The target is an HTH arsR-type domain-containing protein: MNVSSGETETAAGQPEGATSSLARLLIDRDEAERLAAVLKAIADPTRLQLLRLIERAPAGEACVADLTDCLGLRQPTVSHHLKVMTEAGLLTRERRGTWVWYAVDRGGLHRVRDILDRAA

The starting antibody Fv, numbered sequentially along each chain: VH: EVQLVQSGAEVKKPGASVKVSCKASGYTFTSYYIHWVRQAPGQGLEWIGGIFPGNGKTFYRRKFQGRVTMTADTSTSTVYMELSSLRSEDTAVYYCARQPPTGTPFDYWGQGTLVTVSS VL: DVQVTQSPSSLSASVGDRVTITCRSSESIIYYDGKNALSWYLHKPGKAPQLLIYEASNRYSGVPDRFSGSGSGTDFTLTISSLQPEDFATYYCQQGYDGTITFGQGTKVEIK

The two are predicted to dock like this:
């Protein structure tokens, strides 16, 4: 909890604010929102399957055609899931000719692992 | 100086297979896609599939899946397309074409190989 | 899966005429980077196709200024501002969105 004692004294220029020992443990709101977005993107059976397929693919990357074949889903459905995961920071993408290739963003996944490990 | 040179014309019977070659020169063979496109008499252009010689990855149009095999020999800078279980409808001129991995599509084409399927 | 339809299927024109050919895709073919996966080719009998335009509006190296492409999403146009004798040919649009490649049926430009 961000707590200022009777007066606010953060970047907002208020008088000295109270900061309890618990307040120092508070993660930044923007960071909490980013992490929550990543967790929401993972919380889907299809997106979990996609994450594992891409992670285990040769060279750690896969194109939409391979992923649709593996899952037996229509291409627009798979492309939607990949977009959600990419926008959340779980995947990176690169267009090569006519194909878009996806890879796991190790930084994004590592941040999630760090939070989950600490909670255990 | 980019050139794609294809093997000569072929006459085949229904049920046979044909293997057409496409020899590339004048560029780094393993850095560009090679695609195959055909044109049947009186018809438009039809994409069959492609290969990335750098890693051997192939992409086939669903219509040809199970009948087409594309391979690349990096030692000779040559791509091969084999089409099996030939039918008279497979009579066409078959082209190979190069694609950069960027936004440019098929920038250089082979001269074409006529494949005739007749009884 | 994505279909492209050209119009007209043929036309007759004279040297010096302005020619316009349209290509319509059944779905939007804009990649995530904002580029359209649409190209135009020229094809003469007995010769290989030649690339004219890529990414809807970019002229390929060596293609004369009289060729221009426009459009975005689903509707695209090839324009030849002043037809030359060497321009009588069949023209094809091609979509290459997301791993599928299809060609239009072609537009034959004939001398009048």
């Amino acid at each position: 909890m961000n707590v200022s004692s009777g007066e606010t004294e953060t970047a907002a220029g208020q008088p000295e604010g109270a900061t309890s020992s618990l307040a120092r443990l508070l993660i930044d709101r923007d960071e909490a929102e980013r992490l929550a977005a990543v967790l929401k993107a993972i919380a889907d059976p299809t997106r979990l399957q996609l994450l594992r397929l891409i992670e285990r693919a040769p060279a750690g990357e896969a194109c939409v055609a391979d992923l649709t074949d593996c899952l037996g889903l229509r291409q627009p459905t798979v492309s939607h899931h990949l977009k959600v995961m990419t926008e959340a920071g779980l995947l990176t993408r690169e267009r090569r000719g006519t194909w878009v290739w996806y890879a796991v963003d190790r930084g994004g996944l590592h941040r999630v692992r760090d939070i989950l490990d600490r909670a255990a | 100086e980019v050139q794609l040179v294809q093997s000569g014309a072929e006459v085949k019977k229904p049920g046979a297979s044909v293997k057409v070659s496409c020899k590339a020169s004048g560029y780094t063979f393993t850095s560009y896609y090679i695609h195959w496109v055909r044109q049947a008499p009186g018809q438009g252009l039809e994409w069959i599939g492609g290969i990335f010689p750098g890693n051997g990855k192939t992409f086939y149009r669903r219509k040809f899946q199970g009948r087409v095999t594309m391979t690349a020999d990096t030692s000779t800078s040559t791509v091969y397309m084999e089409l099996s279980s030939l039918r008279s409808e497979d009579t066409a001129v078959y082209y190979c074409a190069r694609q950069p991995p960027t936004g440019t599509p098929f920038d250089y084409w082979g001269q074409g190989t006529l494949v005739t399927v007749s009884s | 899966d994505v279909q492209v339809t050209q119009s007209p299927s043929s036309l007759s024109a004279s040297v010096g005429d302005r020619v316009t050919i349209t290509c319509r895709s059944s779905e939007s073919i804009i990649y995530y980077d904002g580029k359209n996966a649409l190209s135009w080719y020229l094809h003469k009998p007995g010769k290989a196709p030649q690339l004219l335009i890529y990414e809807a509006s970019n002229r390929y190296s060596g293609v004369p200024d009289r060729f221009s492409g426009s459009g975005s999403g689903t509707d695209f146009t090839l324009t030849i501002s002043s037809l030359q004798p060497e321009d009588f040919a069949t023209y094809y649009c091609q979509q290459g969105y997301d791993g599928t490649i299809t060609f239009g049926q072609g537009t034959k430009v004939e001398i009048k």

Every structure and change in binding described here is a computed prediction, not a measurement.

True or false: is VL Tyr32→Ala predicted to strengthen binding?

Prediction: False; binding gets weaker, and the starting design remains the reference, the best design so far. In CDR-L1, Tyr32 lies against target Arg93, Arg95 and Val100 and hydrogen-bonds to the Arg95 backbone. The mutant cannot be placed reliably, probably because a methyl group replaces neither the ring's broad surface nor its hydroxyl.

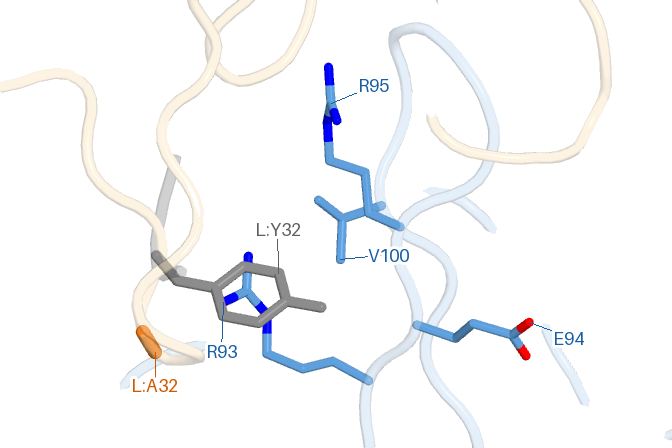
VL Tyr32→Ala, with the old side chain gray, the new one orange, and target Arg93, Glu94, Arg95 and Val100 blue. Only one of the repeated predictions is pictured each time, with dashes for its possible hydrogen bonds; some don't hold up in repeat predictions, and the text doesn't count them.

Is VL Tyr31→Phe favourable or unfavourable for modelled binding?

Prediction: Favourable, and this mutant becomes the reference. The CDR-L1 tyrosine touches target Arg95 and Val100 and hydrogen-bonds to the Thr98 backbone. Phenylalanine keeps the first two contacts and trades the bond for packing against Thr98, while VL Tyr32 gains contact with target Glu94. The hydroxyl's bond may not repay the cost of shedding its water.

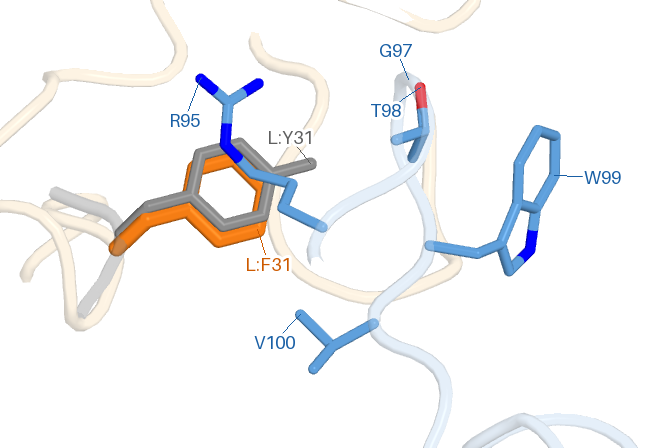
VL Tyr31→Phe beside target Arg95, Thr98 and Val100.

Does VH Tyr33→Phe + VH Pro105→Ala gain or lose predicted affinity?

Prediction: It gains affinity, and both swaps enter the reference. In CDR-H1, position 33 exchanges a hydrogen bond to the target Arg96 backbone for packing against that residue, and still meets Trp99. Position 105, in CDR-H3, has no stable target contact before or after, although nearby VH Thr102 gains a backbone hydrogen bond with target Arg95. Either swap, or both, could be responsible.

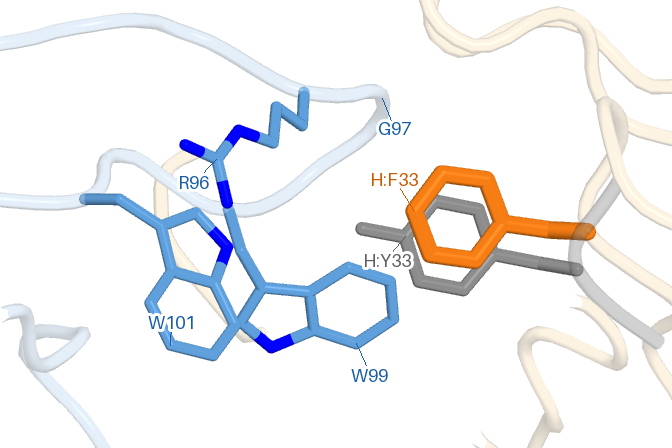
VH Tyr33→Phe beside target Arg96, Gly97, Trp99 and Trp101.

Does VH Thr102→Asp reduce the modelled hold on the target?

Prediction: No, the hold is about the same, and the reference keeps threonine. Both residues make the same backbone hydrogen bond from CDR-H3 to target Arg95. The added negative charge finds no salt bridge, which may be why it brings nothing.

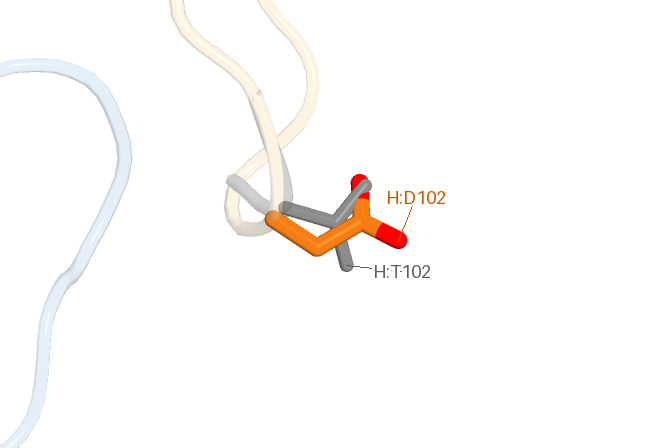
VH Thr102→Asp, with no target residue close enough to draw.

What happens to computed binding with VL Lys35→Tyr?

Prediction: It likely goes up, and the swap joins the reference. This CDR-L1 lysine puts a positive charge near the similarly charged target Arg95. Tyrosine rests against that arginine instead, and VL Gly96 gains a backbone hydrogen bond with target Thr98. Replacing repulsion with an aromatic surface is a plausible explanation.

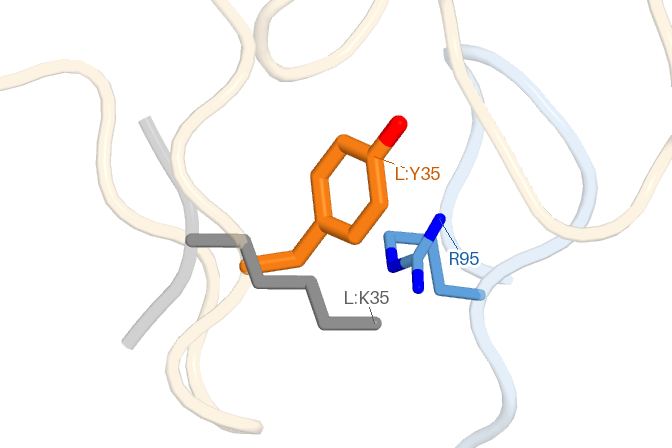
VL Lys35→Tyr beside target Arg95.

True or false: is VH Pro101→His expected to strengthen binding?

Prediction: False; binding is essentially unchanged, so proline stays. This CDR-H3 position bonds backbone to backbone with target Gly97, which histidine can also do. VL Asp98 loses a hydrogen bond to target Gln75 at no evident net cost.

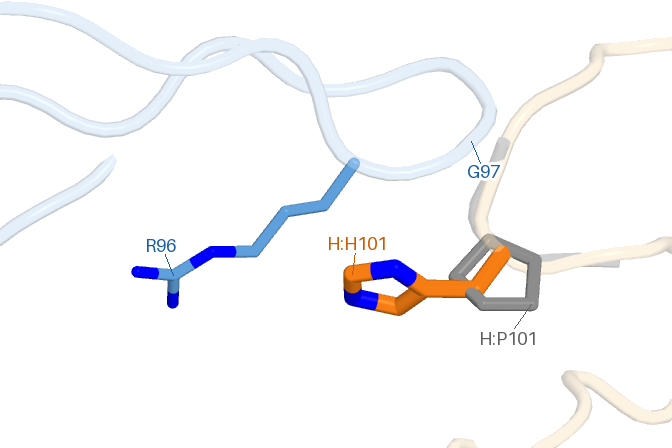
VH Pro101→His beside target Arg96 and Gly97.

Is VH Thr104→Asp favourable or unfavourable for predicted binding?

Prediction: Strongly unfavourable, and it is not kept. Thr104, in CDR-H3, only grazes target Gly97 and Thr98, yet the mutant has no dependable bound arrangement. A carboxylate may be costly in a confined spot with no positive partner.

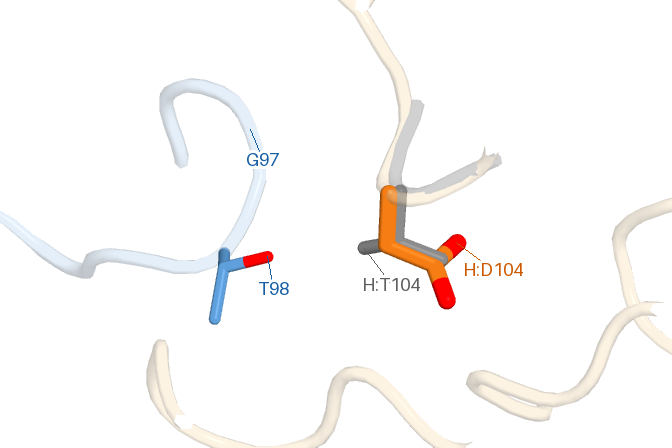
VH Thr104→Asp overlaid on the reference pose, with target Gly97 and Thr98.

Does VH Pro101→Leu + VL Phe31→Tyr gain or lose computed affinity?

Prediction: It loses affinity, and the reference stands. Leucine keeps the backbone bond with target Gly97 and adds contact with Arg96, while VH Phe33 and VH Gln99 gain packing against Gly97. VL Tyr31 again bonds to the target Thr98 backbone instead of packing there, and VL Gly96 loses its bond to Thr98. Undoing the earlier helpful swap probably contributes, but leucine's own effect is unresolved.

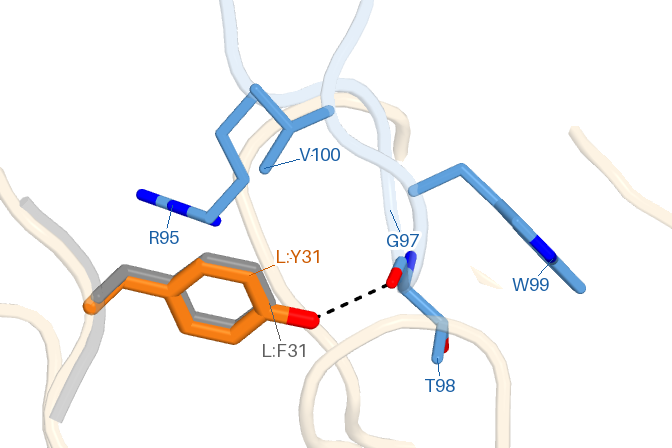
VL Phe31→Tyr beside target Arg95, Thr98 and Val100.

May I ask whether VH Phe59→Leu loosens the predicted hold?

Prediction: Yes, the hold is reduced, so phenylalanine stays. Leucine still reaches target Trp99 from CDR-H2, but VH His35 and VH Trp47 lose touch with that tryptophan, as does VL Ile101 with target Thr98. The flat ring may seat the target's loop against these other residues.

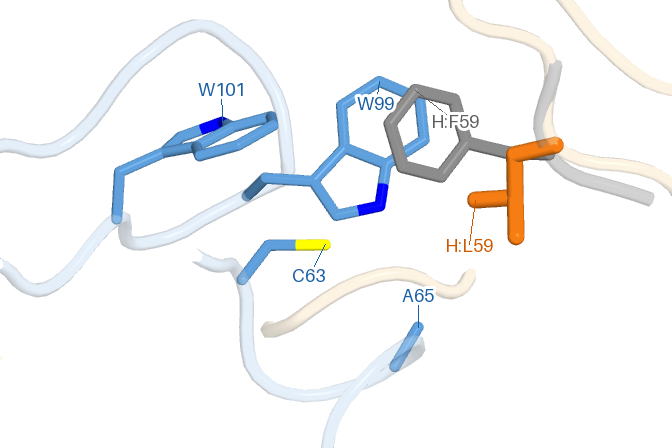
VH Phe59→Leu beside target Cys63, Ala65, Trp99 and Trp101.

What happens to modelled binding with VH Thr104→Tyr?

Prediction: It likely drops sharply, and the reference is unchanged. Threonine's slight contact with target Gly97 and Thr98 gives way to a complex that cannot be modelled with confidence. Tyrosine is uncharged, so lack of room is the more plausible problem here.

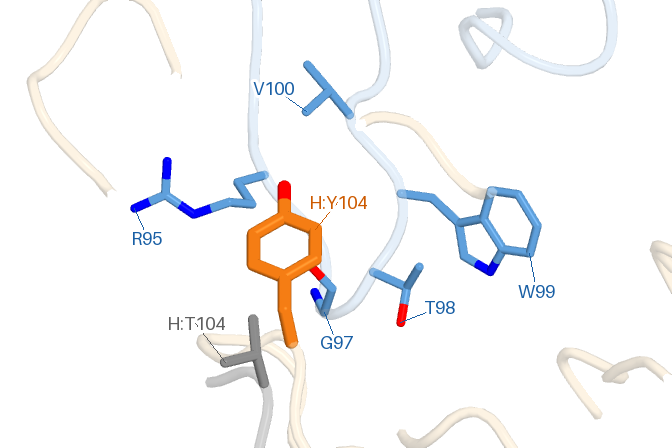
VH Thr104→Tyr beside target Arg95, Gly97, Thr98 and Trp99.

True or false: does VH Phe33→Tyr + VL Tyr35→Lys strengthen predicted binding?

Prediction: False; binding gets weaker, and neither reversal is kept. VH Tyr33 recovers its bond to the target Arg96 backbone while touching Arg96 and Trp99. VL Lys35 brings positive charge back beside target Arg95, and VL Gly96 loses its bond to target Thr98. The earlier single swap points to lysine as a cause, leaving the share of VH Tyr33 uncertain.

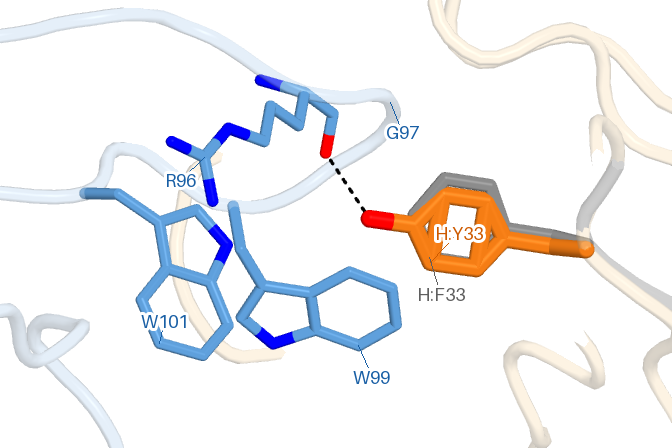
VH Phe33→Tyr beside target Arg96, Gly97, Trp99 and Trp101.

Is VL Gly99→Glu favourable or unfavourable for computed binding?

Prediction: Very unfavourable, so glycine remains. In CDR-L3, it shares a backbone-to-backbone hydrogen bond with target Thr98, whereas the mutant finds no convincing fit. Such a close approach may need glycine's small size or its unusual backbone angles.

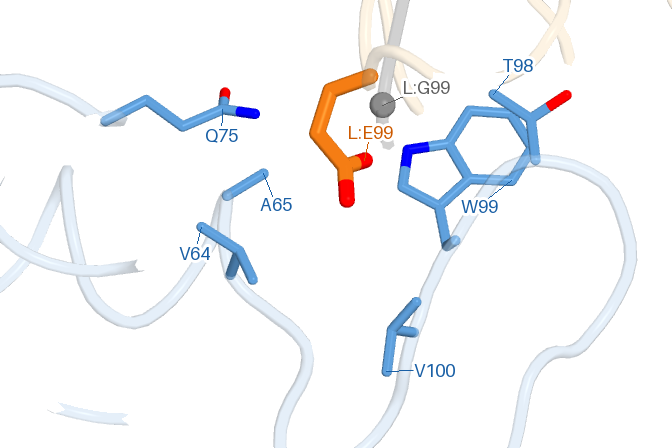
VL Gly99→Glu overlaid on the reference pose, with target Val64, Gln75, Thr98 and Trp99.

Does VL Tyr32→Arg gain or lose expected affinity?

Prediction: It loses a great deal, and tyrosine is retained. The ring spans target Arg93, Glu94, Arg95 and Val100, and the residue bonds to the Arg95 backbone. With arginine, the binder's placement is uncertain. Like alanine, it removes the ring, and it may also repel the two target arginines.

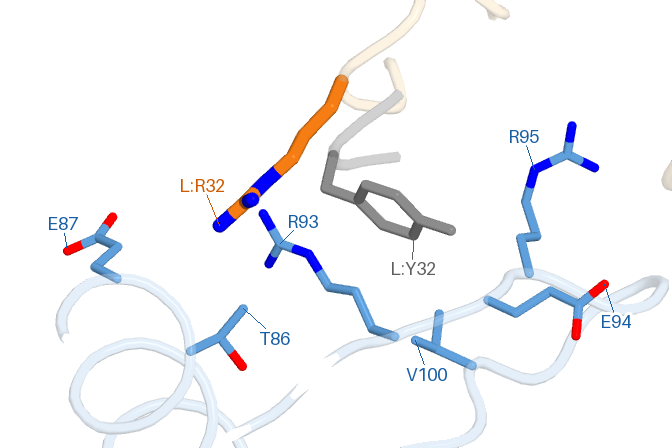
VL Tyr32→Arg overlaid on the reference pose, with target Arg93, Glu94, Arg95 and Val100.

Does VH Gln99→Asn reduce the computed hold on the target?

Prediction: Yes, the hold is reduced, and the swap is dropped. Glutamine hydrogen-bonds from CDR-H3 to target Thr98, while asparagine, one carbon shorter, merely brushes Gly97 and Thr98. VH Trp47 loses contact with target Trp99, and VL Gly96 its bond to Thr98. New packing of VH Phe33 against target Gly97 and VH Thr104 against target Thr98 apparently does not compensate.

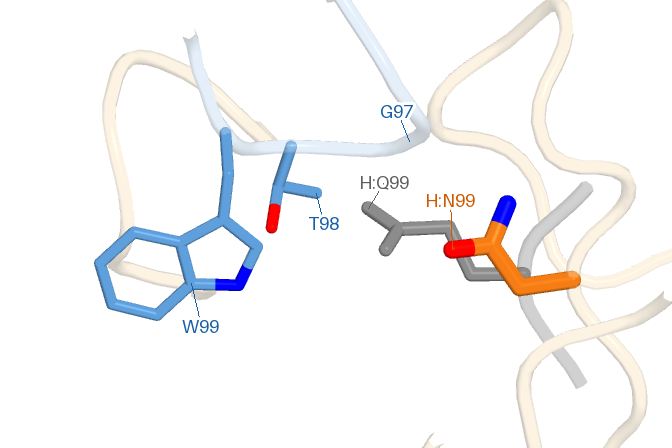
VH Gln99→Asn beside target Gly97, Thr98 and Trp99.

What happens to predicted binding with VH Gln99→Tyr?

Prediction: It likely falls steeply, so glutamine stays. The swap removes a hydrogen-bond partner of target Thr98, and no trustworthy complex emerges. Since both a shorter and a bulkier residue do worse, the site seems to need glutamine's reach and slim shape.

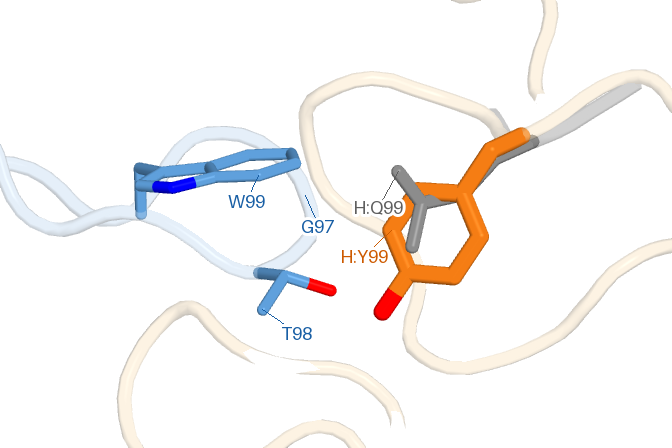
VH Gln99→Tyr overlaid on the reference pose, with target Gly97, Thr98 and Trp99.

True or false: does VH Pro100→His + VL Phe31→Tyr strengthen modelled binding?

Prediction: False; binding gets much weaker, and the reference stands. VH Pro100, in CDR-H3, skims target Gly97, and VL Phe31 lies against target Arg95, Thr98 and Val100. Neither replacement can be positioned reliably. Other designs with VL Tyr31 do settle on the target, so histidine may crowd or reshape CDR-H3, though it is not tested alone.

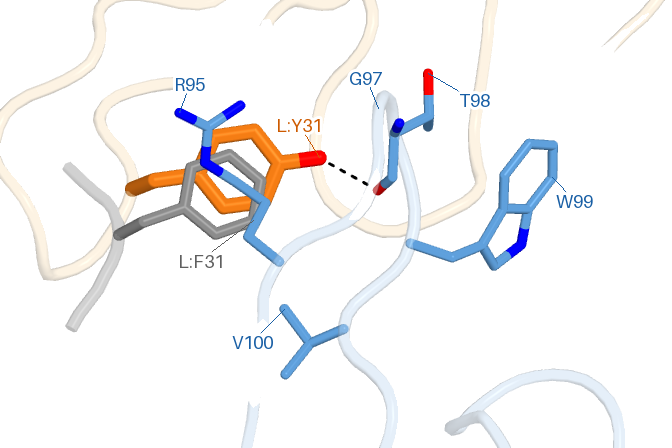
VL Phe31→Tyr beside target Arg95, Thr98 and Val100.

Is VH Thr104→His favourable or unfavourable for expected binding?

Prediction: Strongly unfavourable, and threonine stays. Of the faint contacts with target Gly97 and Thr98, only the latter survives. VH Phe33 also parts from target Arg96, and VH His35 and VH Trp47 from target Trp99. As with aspartate and tyrosine, the result suggests a tight space suited to a small, neutral residue.

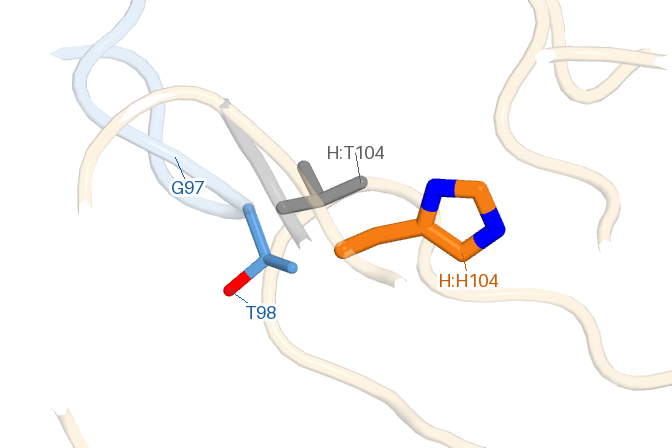
VH Thr104→His beside target Gly97 and Thr98.

The best design overall carries VH Tyr33→Phe + VH Pro105→Ala + VL Tyr31→Phe + VL Lys35→Tyr. It is predicted to bind far better than the start, with moderate confidence in the modelled interface.

Its sequence is: VH: EVQLVQSGAEVKKPGASVKVSCKASGYTFTSYFIHWVRQAPGQGLEWIGGIFPGNGKTFYRRKFQGRVTMTADTSTSTVYMELSSLRSEDTAVYYCARQPPTGTAFDYWGQGTLVTVSS VL: DVQVTQSPSSLSASVGDRVTITCRSSESIIFYDGYNALSWYLHKPGKAPQLLIYEASNRYSGVPDRFSGSGSGTDFTLTISSLQPEDFATYYCQQGYDGTITFGQGTKVEIK

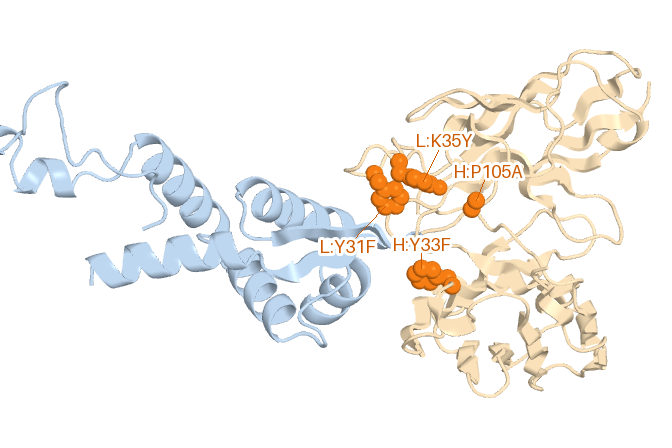
The whole final complex, with the target pale blue, the binder pale orange and side chains that differ from the start as orange spheres.

What does this target want from a binder?

The predictions favour a close fit around target Arg93 through Trp101. In VL, aromatic Phe31, Tyr32 and Tyr35 surround target Arg95, while acidic VL Asp33 forms a salt bridge with it. In VH, the rings of Phe33, His35, framework Trp47 and Phe59 meet target Trp99, and basic VH Lys57 pairs with target Asp66. Hydrogen bonds secure the target's Gly97–Thr98 turn, using the side chain of VH Gln99 and the backbones of VH Pro101 and VL Gly96, Asp98 and Gly99.

The predictions also favour keeping glycine at VL 99, glutamine at VH 99, threonine at VH 104 and probably proline at VH 100, while VH 101 and 102 each tolerate a swap that preserves their backbone bond. They argue against positive charge near target Arg95, a hydroxyl on the VL 31 ring, loss of the rings at VL 32 or VH 59, and bulk or negative charge in the tight spots around the target's turn.